Designing a nanobody against short-chain-enoyl-CoA hydratase

The target was short-chain-enoyl-CoA hydratase from Pseudomonadota.

Target sequence: MNMDAEIEDLVLVDFDDRGDAGRIARVTFNNPEKRNALGVGGKQRFINVMTELRHDTSLRALVITGAGNKSFVGGSNLADMRHYNPADGHAASTKTHYACDSVRTFPVPVIARINGYCFGSGMEIAAAADMRVAADHAKFGMPETRFGIPSGMEAALLPRLIGWGKAVELVLTGDHIDAEEAQRIGFLQKLVPYSELDLAIEGWIDSLLSCGQNAIRVQKRLINDWERMAITDAAKVGIEAIASCYATDEPRTLMNAFLNRKKG

Starting nanobody, numbered sequentially along the chain: QVQLQESGGGLVQPGGSLRLSCAASGSVGKIDSMGWYRQAPGKQREQVATIFSRYGTYYADSVKGRFTISRDNAKNTVYLQMNSLKPEDTAVYYCNADDESRILPFGDSWGQGTQVTVSS

A model of the two together, with the target as the first chain:
């Protein structure tokens, strides 16, 4: 009981209730004394939270962030990792992949609120989000090779996000980049002072709340399909997805609302 | 490693002012942030103010408008100007530097603390 309560505190869940518009979830990595580093327990808690939340049909978006103002996720727990045998390494890496995959495949948009240090598995989790905003003091990097292991799981998302050359540079050297560089290379969609992080996110939430709820969920599934399909096949899947939206009342309702505004 | 030396604490009457200093030495070229935390008896340590290198600053709500953090990069020293002091500000104030680590584990450093007492 106390051990389960302590694990539950490693990842916090809060909701922003928007009435008839639905809810925004906020998921907070909560290990600030260790730069919000994620051990096996923290990763499993995060996976469980995401698995539960994906069934909440009232959700319109999810925000992931770190506690405090110093770190988003500073990586994994090196004190444990230095004792791993190959089976331990395989199990821990599998859990990192599942944590990232729970973000990438989440049924509504996921926003990474990068409040500080974003390293290793933290950068992979952020890469798995749909959009990223960072505080201007944030730092980024894939330092795994400095510890004798590769960046192997969702580091594979980086070439599409920041270009091949920059992705290879980061994973090979383990060098850090600052938030201005992360924005310049396309990793971040927004870069703001720490105090403006929530205002920046509110702009995105306002846009998302103006969209059809079903249409956004369909769009998120199509985005995942694009990652795995040639463009011609993705277009065919898109035709079927659009047709399925016309089986709901959303297109008629939203298109009529727009056309009635114009007739004013 | 970064070593931190605090100074400037003391006893002051309500409404008074103090200026804390924290000088960093050692591997100072790797510092990402410097700041101040405080711990009152029976309470958890709380972040008071942090300066993030060439970027912005953070202040706890309880001190906004009264405390100002600043940094002299040439001396690798951070200052906390504390104005309009209240009895609630009584605490041990700790300097913290989060030094740049190329890799994990984290390399932050703490000073030994300086007592600030606000009483009539």

All structures and effects on binding were predicted from computed models of the interface, not measured.

The first variant combined G56A in CDR2 with E100R in CDR3, and predicted binding was essentially unchanged. Alanine, like glycine, only grazed the target's D136. Arginine rested against the target's H176, which glutamate had hardly reached, but brought a positive charge close to the target's K139. The binder's D32 lost its salt bridge to that lysine, and its R54 lost one to the target's D178. Added packing may have been offset by poorer electrostatics. The starting design remained the template for further swaps.

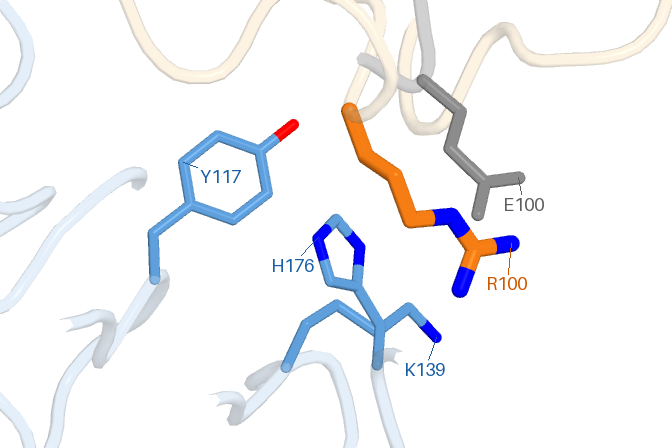
E100R beside target residues Y117, K139 and H176, with the old side chain gray, the new one orange and the target's residues blue. Here and below, any dashes link polar atoms that lie close in one sampled model; some don't hold up in repeat predictions, and the text doesn't count them.

F52W in CDR2, together with I103T and D108E in CDR3, made the nanobody more likely to bind, by the model. Phenylalanine had lain against the target's N69, K70 and H137, whereas tryptophan kept only H137. Threonine gave up isoleucine's packing on the target's P143, R146 and F147, and position 108 stayed at the fringe of the target's R35. However, the binder shifted. Although its Y37 lost a hydrogen bond to the target's K70, its E100 gained one to H176, and its P105 and F106 settled onto the target's F147 and Y117, respectively. The benefit probably came from this reseating of CDR3, which cannot be assigned to any one swap. This variant became the template.

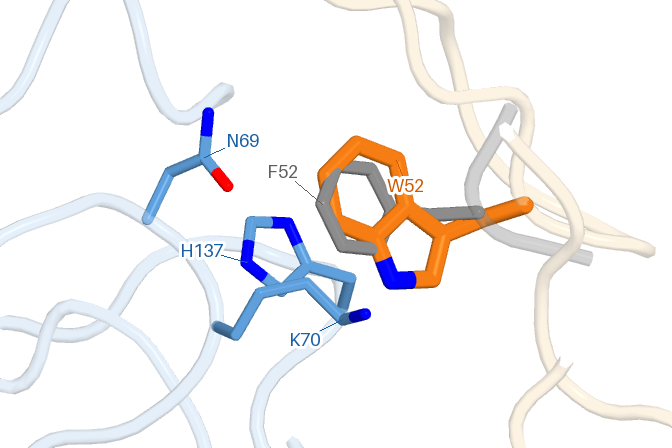
F52W with target residues N69, K70 and H137.

With T103P, L104D and E108L, all in CDR3, predicted binding was far weaker. In the template, L104 had leaned on the target's H176, while T103 and E108 only brushed the target's R146 and R35. The variant could not be placed reliably, so there were no new contacts to interpret. A carboxylate in place of a packing leucine could be costly, as could a proline constraining the loop. None of these swaps was kept.

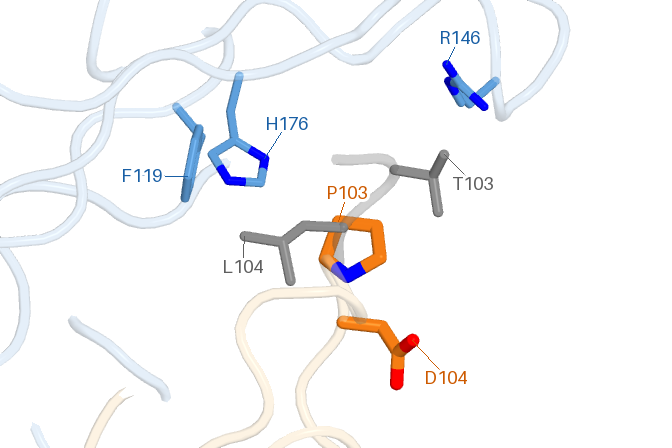
L104D and T103P laid onto the template's pose, with target residues F119, R146 and H176.

Pairing W52F in CDR2 with F106L in CDR3 left the nanobody much less likely to bind, by the model. The binder's W52 had rested on the target's H137, and its F106 on the target's Y117 and F119. No convincing bound arrangement emerged. Shrinking both side chains may have removed too much surface from against those target rings, although their effects could not be separated. The template stood.

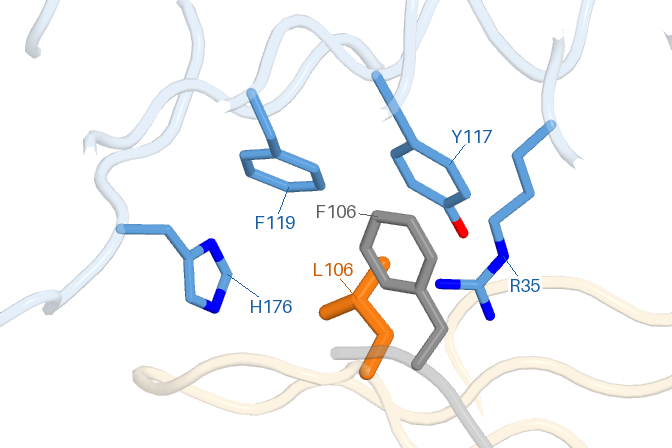
F106L with target residues R35, Y117, F119 and H176.

The next variant carried D32S in CDR1 and S101I in CDR3, and its predicted binding fell sharply. The binder's D32 had formed a salt bridge with the target's K139, and the backbone of its S101 had hydrogen-bonded to the target's H176. Serine cannot supply the charge, and a bulky, branched isoleucine might disturb the backbone contact. Both explanations are conjecture, because the model found no dependable placement. The swaps were dropped.

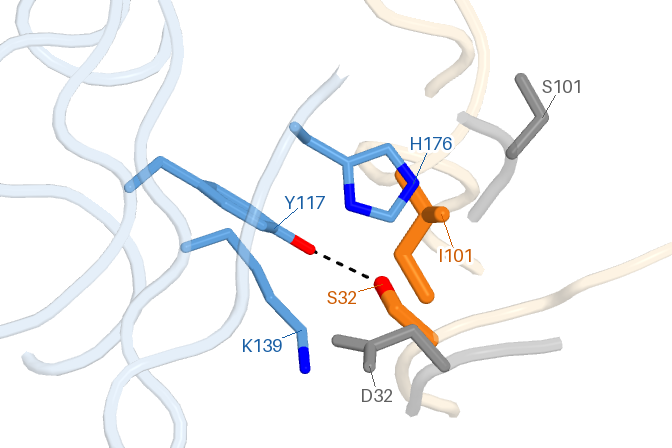
D32S and S101I with target residues Y117, K139 and H176.

T103V alone, in CDR3, made no appreciable difference to predicted binding. Valine, which has a methyl where threonine has a hydroxyl, packed more fully against the target's R146. Meanwhile the binder's L104 replaced its P105 against the target's F147, and its E100 lost the hydrogen bond to the target's H176. This looked like an even trade, and the template kept threonine.

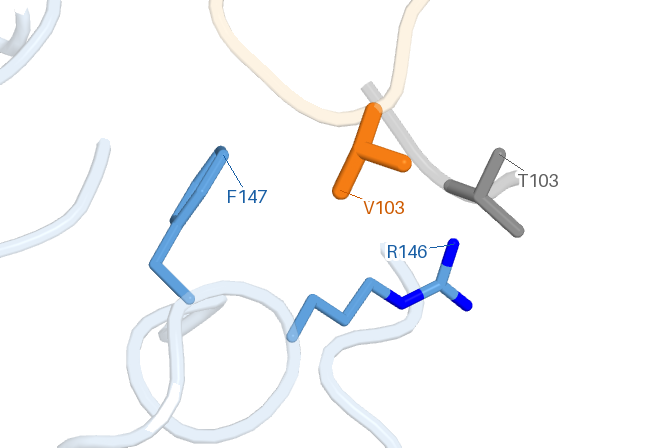
T103V with target residues R146 and F147.

R54N, a single swap in CDR2, gave much stronger predicted binding. Arginine had made a salt bridge to the target's D178. The shorter asparagine instead hydrogen-bonded to both the backbone and the side chain of the target's D136. The gain came even though the binder's Y55 no longer packed against the target's D136 and H137, nor its E100 against H176. A compact amide with well-placed partners was plausibly worth more here than an ion pair at the end of a long, flexible side chain. N54 went into the template.

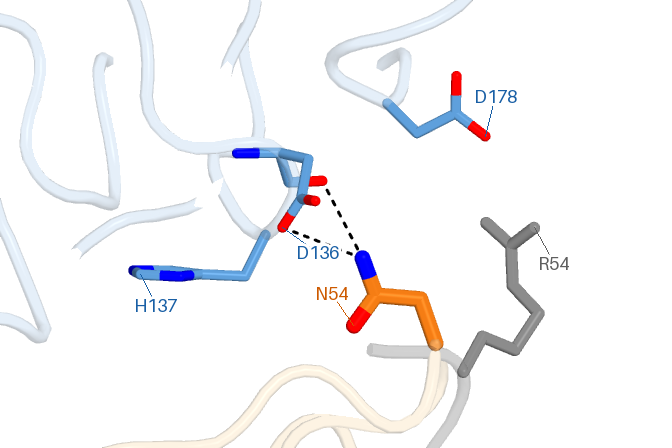
R54N with target residues D136, H137 and D178.

Further along CDR2, Y58Q made binding far less likely, by the model. Glutamine still lay against the target's N69 and Y194, as tyrosine had. Nearby, though, the binder's W52 moved off the target's N69 and onto K70 and Y117, and its N54 lost the hydrogen bond to the backbone of the target's D136. A new salt bridge from the binder's E108 to the target's R35 did not compensate. The flat ring at 58 may have helped hold CDR2 in register in a way that flexible glutamine could not. The template was unchanged.

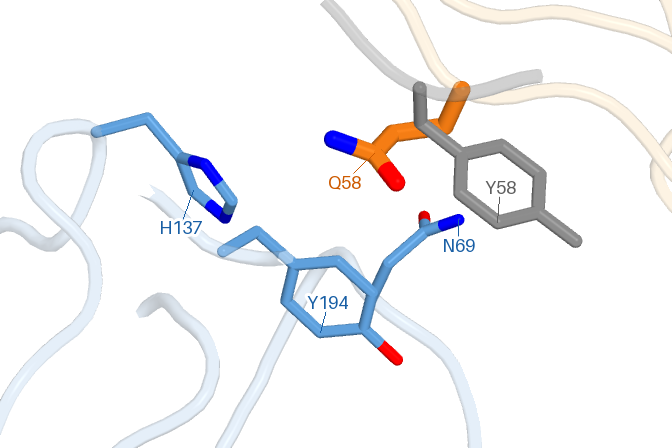
Y58Q with target residues N69, H137 and Y194.

Y58F, at the same position, left predicted binding about level with the template's. Phenylalanine stayed against the target's N69, though no longer against Y194. Set beside the glutamine result, this suggested that the aromatic ring mattered and the hydroxyl was dispensable. The variant did not replace the template.

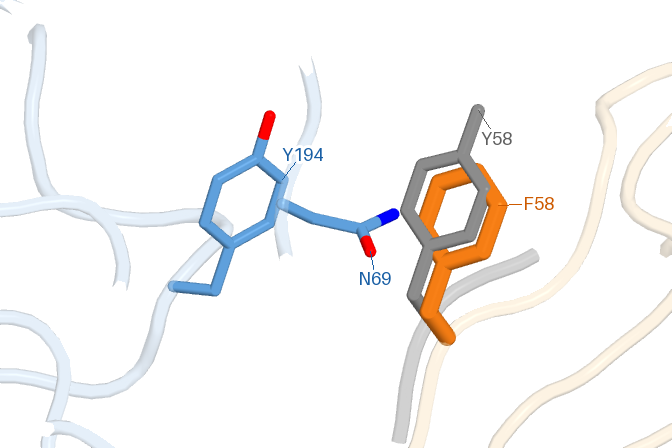
Y58F with target residues N69 and Y194.

A variant with D32E in CDR1 and E100H and F106E in CDR3 was, by the model, about as likely to bind as the template. E32 preserved the salt bridge to the target's K139 but packed against the target's Y117 instead of hydrogen-bonding to it. H100 kept the hydrogen bond to the target's H176 and added packing there and on Y117 and K139. E106 found no lasting partner, whereas phenylalanine had rested on the target's R35. The binder also moved, bringing the backbone of its D99 and R102 into hydrogen bonds with that arginine, while its D98 lost a salt bridge to the target's K70. Gains and losses apparently cancelled, and the swaps were not carried forward.

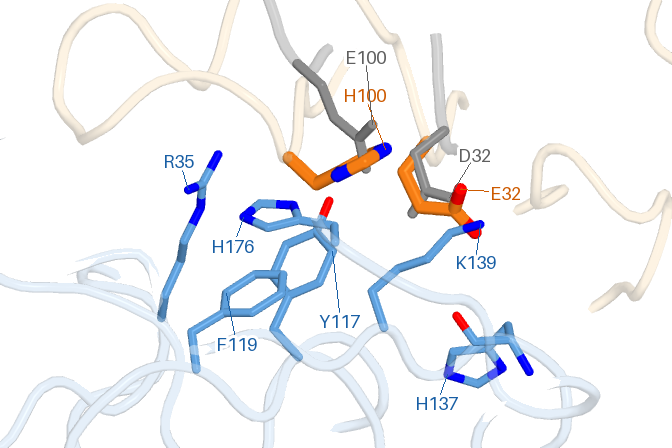
E100H and D32E with target residues including R35, Y117, K139 and H176.

When Y58F in CDR2 was combined with T103G in CDR3, predicted binding was stronger. F58 lay against the target's N69 and Y194, just as tyrosine had. T103 had made no persistent contact in this template, and glycine only skimmed the target's R146 and H176. Since Y58F alone had been neutral, the gain pointed to glycine, at least in the company of F58. The contacts did not explain it, although glycine's backbone freedom might let the loop sit with less strain. Both swaps entered the template.

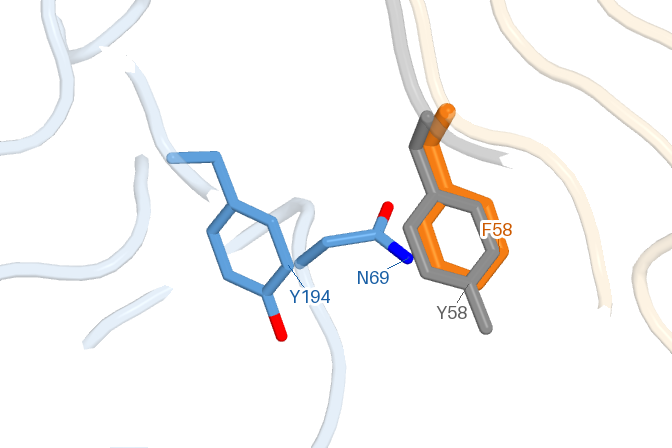
Y58F beside target residues N69 and Y194.

Predicted binding held steady with R102K in CDR3. Arginine and lysine each made only glancing contact with the target's R146, so a swap that conserved the charge probably had little to alter. The template retained arginine.

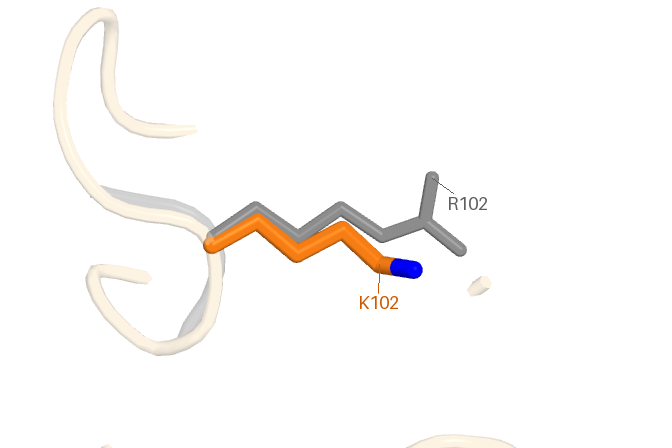
R102K, with no target residue near enough to be drawn.

W52F in CDR2 with L104T in CDR3 weakened predicted binding greatly. Tryptophan had spanned the target's N69 and H137, and phenylalanine reached only H137. Leucine had nestled among the target's F119, G141, P143 and H176, whereas the smaller, more polar threonine touched only F119. The binder's G107 also lost its backbone hydrogen bond to the target's R35, and regaining the bond from its Y37 to the target's K70 was not enough. Underfilling the largely nonpolar site around position 104 was a plausible cause, but W52F may have contributed. Neither swap was kept.

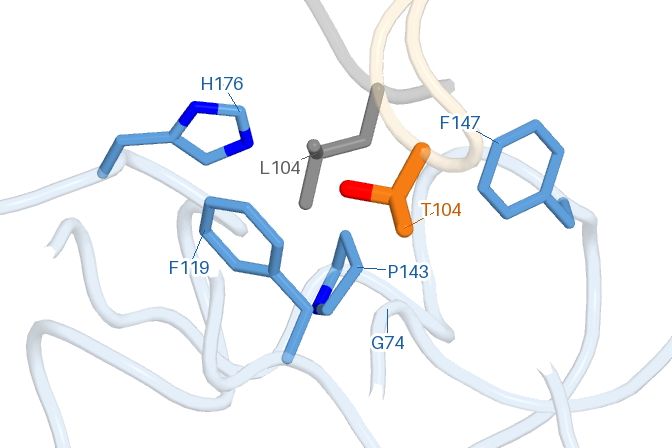
L104T, with the old binder laid onto the new pose, among target residues G74, F119, P143, F147 and H176.

W52F in CDR2 with G107E in CDR3 produced a nanobody less likely to bind, by the model. Phenylalanine again held the target's H137 but not N69. Glutamate lost glycine's backbone hydrogen bond to the target's R35 and, despite the complementary charge, formed no salt bridge in its place. New hydrogen bonds from the backbone of the binder's R102 and L104 to the target's R146 suggested that the loop had rearranged. Either swap could have been responsible for the decline, and the template stood.

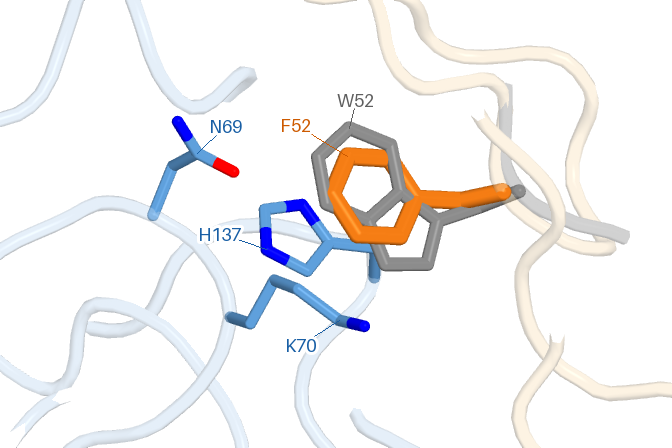
W52F with target residues N69, K70 and H137.

The best design overall was the template carrying F52W, R54N, Y58F, I103G and D108E relative to the start. Its predicted binding was far stronger than the starting nanobody's, and its interface was modelled with confidence.

Final sequence: QVQLQESGGGLVQPGGSLRLSCAASGSVGKIDSMGWYRQAPGKQREQVATIWSNYGTFYADSVKGRFTISRDNAKNTVYLQMNSLKPEDTAVYYCNADDESRGLPFGESWGQGTQVTVSS

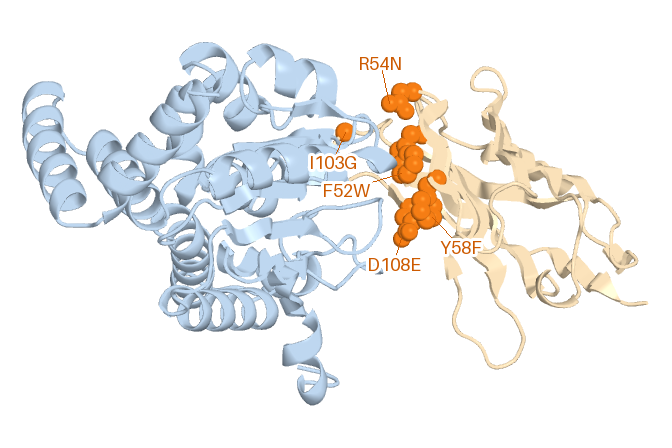
The whole final complex, with the target pale blue, the binder pale orange and the side chains that differ from the start as orange spheres.

In the binder's CDR2, the predictions favored a short amide at 54 to hydrogen-bond with the target's D136, and an aromatic ring at 58 against the target's N69 and Y194. Single swaps supported both. Tryptophan at 52, against the target's N69 and H137, also appeared preferable, but was never changed alone. In CDR3, the favored design had glycine at 103 and 107, with the nonpolar L104, P105 and F106 covering the target's surface around Y117, F119, P143, F147 and H176.

Acidic side chains at binder positions 32 and 100 paired with the target's K139, and another at 98 with the target's R35 and K70. The binder's Q47 and N96 added hydrogen bonds to the target's N69 and K70, respectively. The predictions argued most directly against losing the ring at 58. More tentatively, because the swaps came in combinations, they argued against a small polar or charged residue at 104, loss of the acid at 32, a smaller ring at 52 and glutamate at 107.